The target was an NAD(P)-binding protein from Cryptococcus.

Target sequence: MSAANNKNKVVLITGTSQGVGLGLAKSYLERGWTVVTAVRSPETAPKLGGKSILVKIDHSSLTDFKDAVEELKTKHNITRLDTVISNAGANDRGSLLLEADADEFDWDYKVNTRGPLLLYQATRPLLKDDGTFAVISSLAGSITRDFLWERFGLYGASKAAVNYLVRTIHHEEPALKAFTIHPGIVDTYVA

Starting minibinder sequence: MEIRIKDESGDELYVLRVEYDEDDDPFLEIYLEPNPDKKVTDEQIAQFIVDLILGEISFEEVED

Co-folded model of the target and the binder:
């Protein structure tokens, strides 16, 4: 695809310090997009160069989302987004629900469920009407699939909740391309 | 709906499962199921996700 056709296109991606999120950021950069990389710890994030803009977003924060959008507008002159990808996530230590720690439940919820909601709210005014809001979720959060992994109860619940929120966004804003992507869990079970 | 994504040698890399609402609502849930016999990297998954979002997936015929 021609990089020139993407000259003015902007994507914001959370969780770009490693893994899939870093790959997403690199792939959009190779296509000539301006890429906002939103990370929990900017001091240790990979420096991508090019048309990348680094901002701080910790998904557990109540204020980082609005602060990052304000920084984009005032410091980087970014007033429009074409795509927002909520990729940042957390995974608790894993437990049976009877033994689950409430602090780990709260942690999964703050990062995996509330974070994407706050990201949507903060970025929506900049996101074009028929733009993309994609959330990287997990098969572990699927209620309807015949699929349940042991000790994924807290994580799965947090991802099921965000799946429902994205479905709700889709129905509230049918022009917006709101959906979830479940890239699979690459877990090796050792017996 | 299932779409099987293959490498250049014909080996399966992913199965894409796309589910629609029963009423043909355009809400999509997109499941990527990497072939467990392949070492699919985070970079490969990310590249496929970007191709999917941009509508740049070349759909070679699903064969099975």
């Amino acid at each position: 695809m021609s990089a020139a056709n993407n000259k003015n296109k902007v994507v914001l991606i959370t969780g770009t310090s490693q893994g899939v999120g870093l790959g997403l950021a690199k792939s959009y950069l190779e296509r000539g997009w301006t890429v906002v990389t939103a990370v929990r710890s900017p001091e240790t994030a990979p420096k991508l160069g090019g048309k990348s803009i680094l901002v701080k977003i910790d998904h557990s924060s109540l204020t980082d989302f609005k602060d990052a959008v304000e920084e984009l507008k005032t410091k980087h002159n970014i007033t429009r987004l074409d795509t927002v990808i909520s990729n940042a996530g957390a995974n608790d230590r894993g437990s049976l629900l009877l033994e689950a720690d409430a602090d780990e439940f709260d942690w999964d919820y703050k990062v995996n469920t509330r974070g994407p909601l706050l990201l949507y709210q903060a970025t929506r005014p900049l996101l074009k009407d028929d733009g993309t809001f994609a959330v990287i979720s997990s098969l572990a959060g699927s209620i309807t699939r015949d699929f349940l992994w042991e000790r994924f109860g807290l994580y799965g619940a947090s991802k099921a909740a965000v799946n429902y929120l994205v479905r709700t966004i889709h129905h509230e804003e049918p022009a917006l391309k709101a959906f979830t992507i479940h890239p699979g869990i690459v877990d090796t079970y050792v017996a | 709906m299932e779409i099987r994504i293959k490498d250049e040698s014909g080996d399966e890399l992913y199965v894409l499962r796309v589910e629609y609402d029963e009423d043909d609502d355009p809400f999509l849930e997109i499941y990527l199921e990497p072939n467990p016999d392949k070492k699919v990297t985070d970079e490969q998954i990310a590249q496929f996700i970007v191709d999917l979002i941009l509508g740049e997936i070349s759909f070679e015929e699903v064969e099975d």

Every verdict on binding came from a prediction of the interface, so structures and outcomes alike were computed rather than measured.

The first round mutated the binder's Phe27 to Tyr, Glu29 to Lys, Asp42 to His and Ala46 to Gln. The predicted grip loosened, and the starting design remained the baseline. The variant could not be placed reliably, but Ala46 had nestled against target Val20, Gly23 and Leu24, where glutamine may have lacked room.

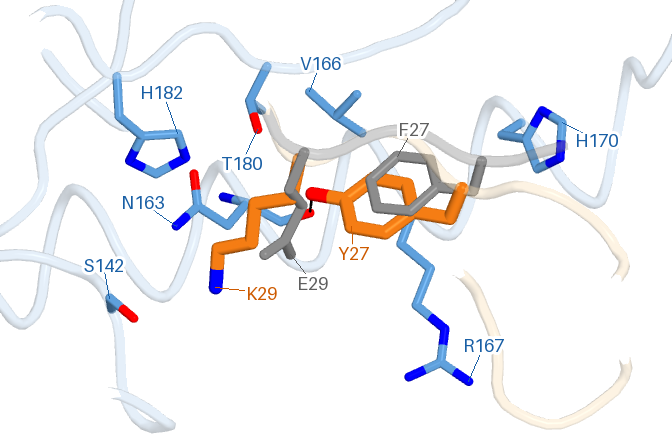
Phe27 to Tyr and Glu29 to Lys near target Arg167, His170 and His182, with old side chains gray, new ones orange and target residues blue. Throughout, dashed lines are the polar contacts of just the one model drawn; a bond that most other predictions lack is treated as absent in the text.

Our model suggested that Asp25 to Gly, Ile30 to Val, Leu32 to Ile and Pro34 to Thr together had little effect on recognition. Several side-chain contacts faded, but binder positions 30 and 32 kept their backbone hydrogen bonds to the target strand bearing Thr180 and His182, which perhaps sufficed.

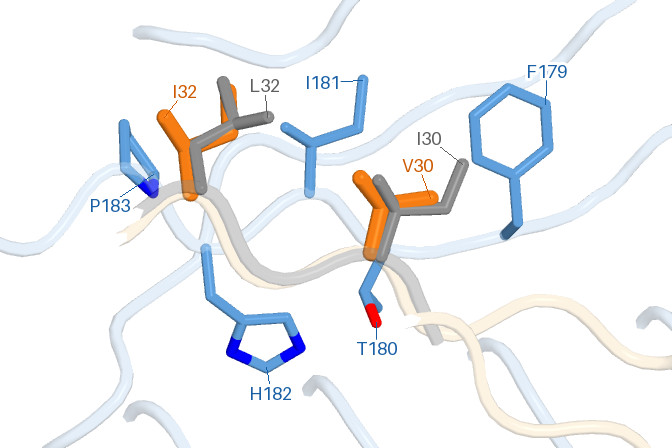
Ile30 to Val and Leu32 to Ile beside target Phe179 through Pro183.

With Phe27 to Trp and Ile30 to Phe, there was reason to expect neither stronger nor weaker binding. The larger side chains met the same partners as before: target Val166, Arg167 and His170 for Trp27, and target Phe179 and Ile181 for Phe30.

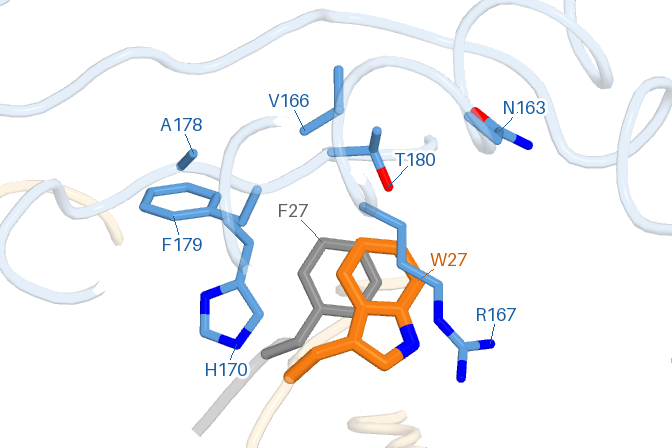
Phe27 to Trp near target Val166, Arg167 and His170.

Under Arg17 to Asp and Asp21 to Tyr, predicted affinity hardly moved. Asp17 turned a like-charge pairing with target Arg145 into a salt bridge, while Tyr21 gave up the bridge to target Arg167. The gain and loss may have cancelled.

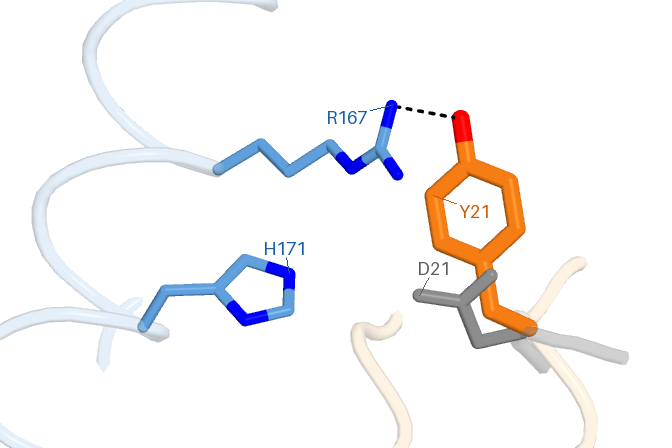
Asp21 to Tyr near target Arg167 and His171.

The next round paired Asp42 to Pro with Gln47 to Glu. Modelled affinity was neither raised nor lowered. Pro42 added contact with target Val186. Glu47 kept the hydrogen bond to target Ser27 and gained a salt bridge to target Arg31, possibly offset by repulsion from target Glu30.

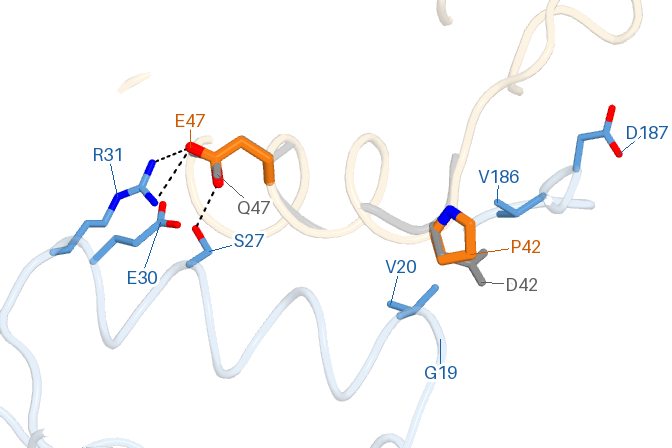
Asp42 to Pro and Gln47 to Glu near target Val20, Ser27, Glu30 and Arg31.

After Leu32 to Met, Ile49 to Gln, Asp51 to Pro and Leu54 to Tyr, the computed grip loosened sharply. No dependable pose emerged. Ile49 had lain against target Leu24 and Ile181, a greasy surface ill suited to glutamine. Proline could not keep Asp51's salt bridge to target Arg31 and may also have distorted the binder's helix.

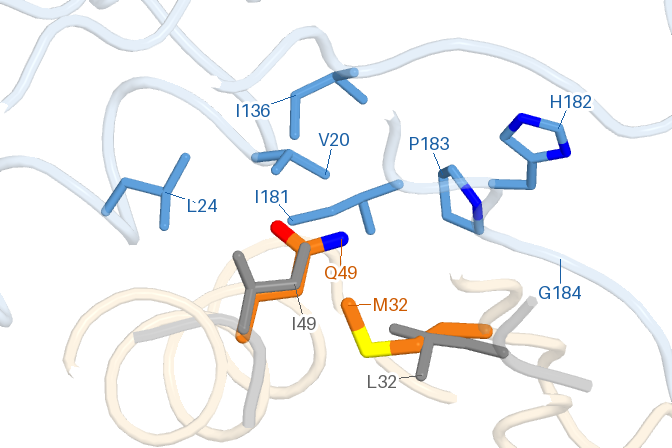
Ile49 to Gln and Leu32 to Met near target Leu24, Ile181 and Pro183.

Our model suggested that Asp25 to Gln, Phe27 to Trp, Asp42 to Gln and Ala46 to Met hindered recognition. The new contacts were uncertain. Since Trp27 and other mutations at binder positions 25 and 42 had been tolerated, crowding by Met46 against the target helix seemed the likeliest cause.

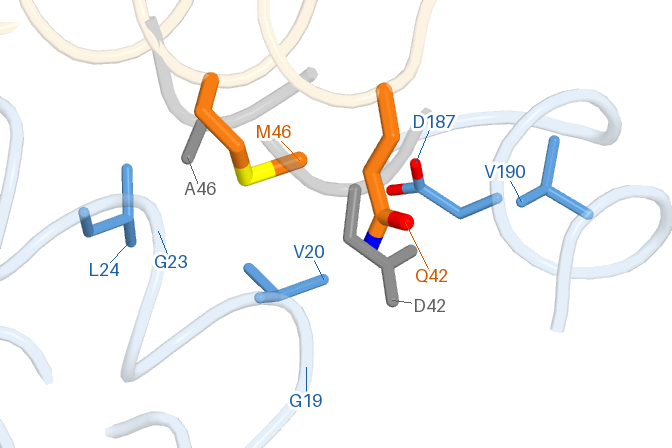
Ala46 to Met and Asp42 to Gln near target Gly19, Val20, Gly23 and Leu24.

For Ala46 to Met with Asp51 to Leu, there was reason to expect weaker binding. The pose was again unresolved. Crowding at binder position 46 fitted the result, but leucine also removed the charge that had paired with target Arg31, so neither mutation could be blamed alone.

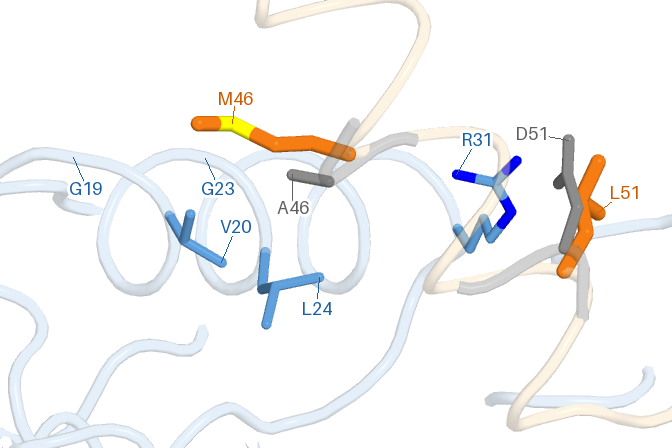
Ala46 to Met and Asp51 to Leu near target Gly23, Leu24 and Arg31.

Under Glu19 to Ala, Leu28 to Val, Val50 to Leu and Ile53 to Val, predicted affinity moved steeply downward. Without a trustworthy pose, only the old contacts offered clues. Glu19 had paired with target Arg145, Val50 had fitted among target Leu24, Ser27, Tyr28 and Arg31, and Ile53 had met target Ile85, Phe179 and Ile181. Even conservative swaps may have spoiled this fit.

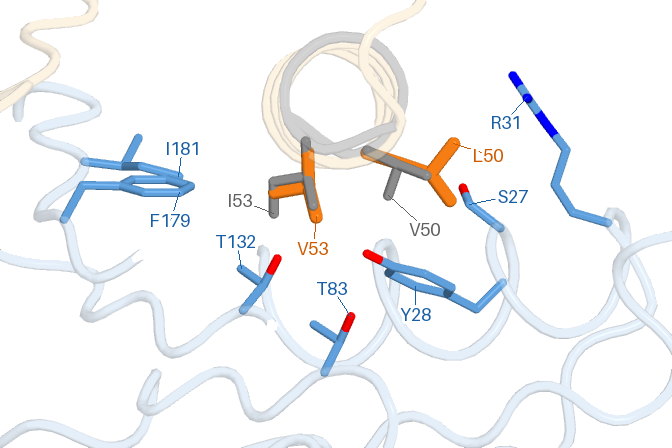
Val50 to Leu and Ile53 to Val near target Tyr28, Arg31, Phe179 and Ile181.

The next round paired Glu29 to Arg with Leu32 to Ile. Modelled affinity was raised, and this variant replaced the starting design as the baseline. The contacts did little to explain why. Arg29, like the glutamate, only grazed target Thr180 and His182, while Ile32 kept its backbone bond to His182 but lost side-chain packing. Elsewhere, binder Phe27 gained contact with target Phe179.

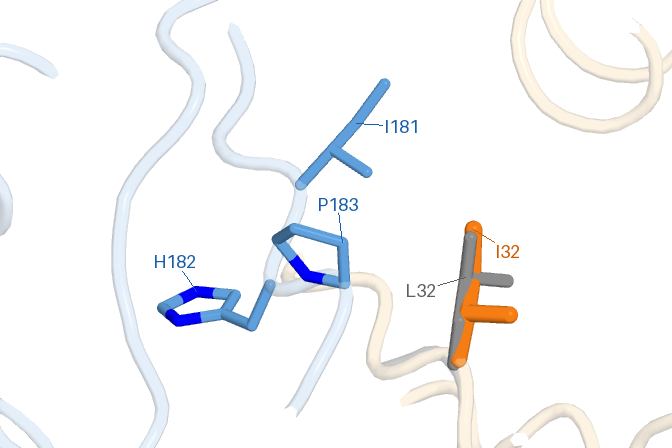
Leu32 to Ile beside target Ile181, His182 and Pro183.

After Pro26 to Gln, Tyr31 to Glu, Thr41 to Ser and Gln47 to Asp, the predicted grip tightened greatly, and all four joined the baseline. Pro26 had offered target His170 a backbone hydrogen bond, whereas Gln26 rested against target His170 and Lys177 and hydrogen-bonded to the backbone of target Pro174.

Glu31 still touched target Leu139 and His182 but no longer Arg145, Ser41 made no lasting contact, and Asp47 added a salt bridge to target Arg31. Binder Glu19 also took over from Asp21 in pairing with target Arg167, as Asp21 engaged target His170. No single mutation could be credited.

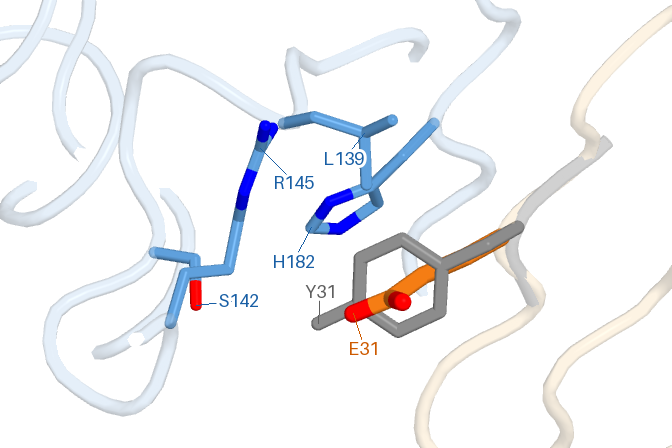
Tyr31 to Glu near target Leu139, Arg145 and His182.

Our model suggested that Ile30 to Leu and Glu31 to Phe severely hindered recognition. Yet both added contacts, Leu30 with target Ile181 and Phe31 with target Ser142 and Arg145. Meanwhile, binder Glu19 and Asp21 lost their new pairings. Since position 30 had tolerated valine and phenylalanine, losing an acid near the target's arginines was the more plausible cause.

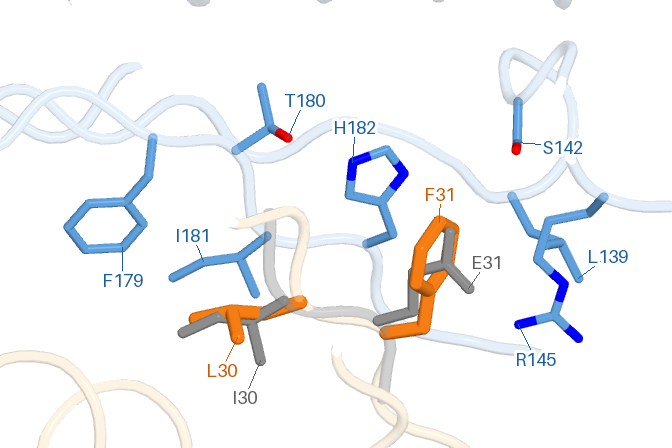
Ile30 to Leu and Glu31 to Phe near target Leu139, Arg145, Phe179 and Ile181.

With Asp21 to Asn and Ile30 to Val, there was reason to expect binding much like the baseline's. Asn21 preserved the hydrogen bond to target His170, which apparently needed no charge, and Val30 retained both the backbone bonds and the contact with target Phe179. Neither was carried forward.

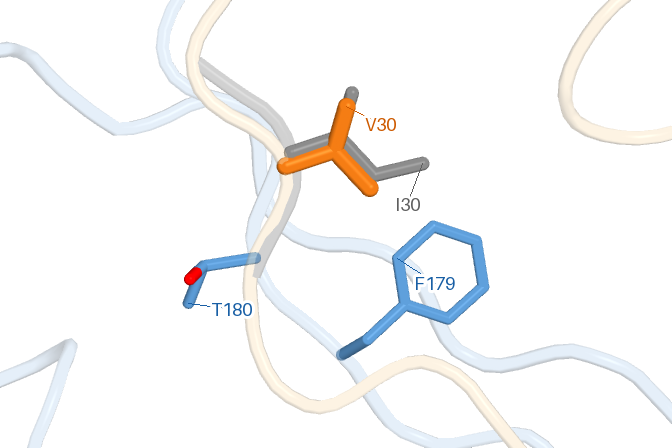
Ile30 to Val beside target Phe179 and Thr180.

Under Arg29 to Thr, Ile30 to Ser, Asp42 to Phe and Val50 to Tyr, computed affinity dropped far below the baseline. Small, polar Ser30 lost contact with target Phe179. Tyr50 reached target Trp33 but left Leu24 and Ser27, and binder Ala46 parted from target Val20, suggesting that added bulk had unseated the helix.

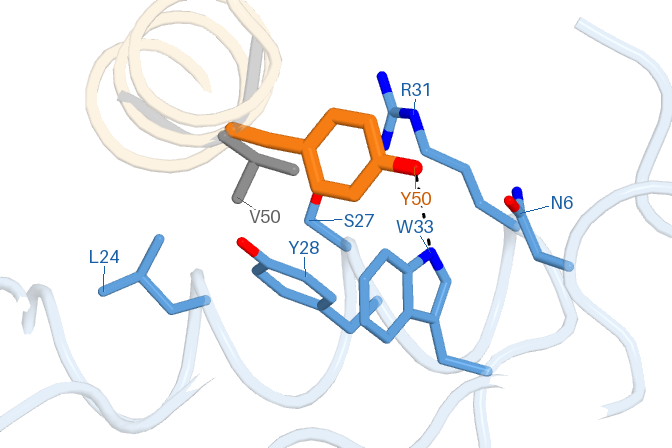
Val50 to Tyr near target Leu24, Tyr28, Arg31 and Trp33.

The next round paired Leu28 to Ile with Asp42 to Ala. Predicted affinity was essentially unchanged, and the baseline stood. Ile28 lost contact with target Arg167 but kept its backbone bond to target Thr180, while Ala42 covered target Gly19 and Val20 as the aspartate had.

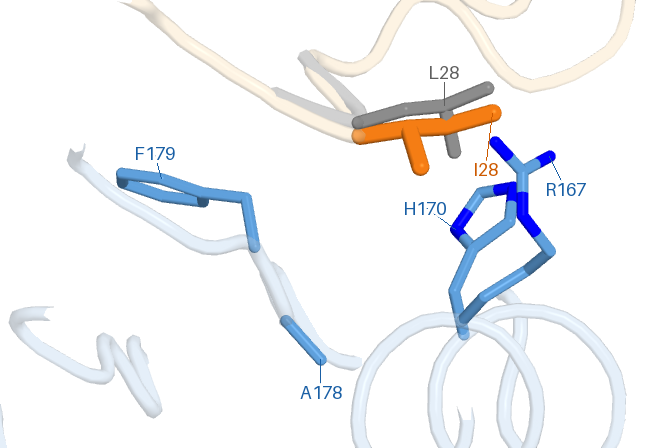
Leu28 to Ile near target Arg167, His170 and Phe179.

The best design, predicted to bind far better than the start, carried Pro26 to Gln, Glu29 to Arg, Tyr31 to Glu, Leu32 to Ile, Thr41 to Ser and Gln47 to Asp.

Final sequence: MEIRIKDESGDELYVLRVEYDEDDDQFLRIEIEPNPDKKVSDEQIADFIVDLILGEISFEEVED

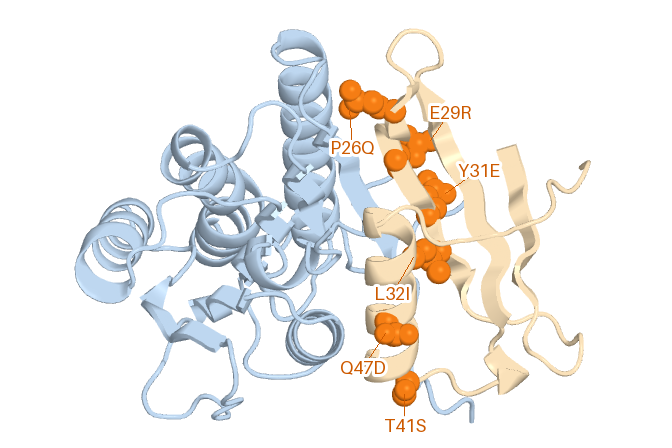
The final complex, with the target pale blue, the binder pale orange and side chains that differ from the start as orange spheres.

Overall, the predictions favored a binder strand whose backbone at positions 28, 30 and 32 paired with target Thr180, His182 and Gly184. Along that strand, they accepted hydrophobic residues of several sizes at 30 and favored Gln26, Arg29, Glu31 and Ile32, though each was tested only in combination. Nearby, the best design offered an acid at 19 to target Arg167 and a hydrogen-bonding side chain at 21 to target His170.

On the binder's helix, the predictions favored small Ala46 and compact Val50 against the target helix, hydrophobic Ile49, Ile53 and Leu54 alongside, and acids at 47 and 51 facing target Arg31. They disfavored combinations that put bulk at binder positions 46 or 50, polar residues at 30 or 49, proline at 51, or phenylalanine in place of Glu31.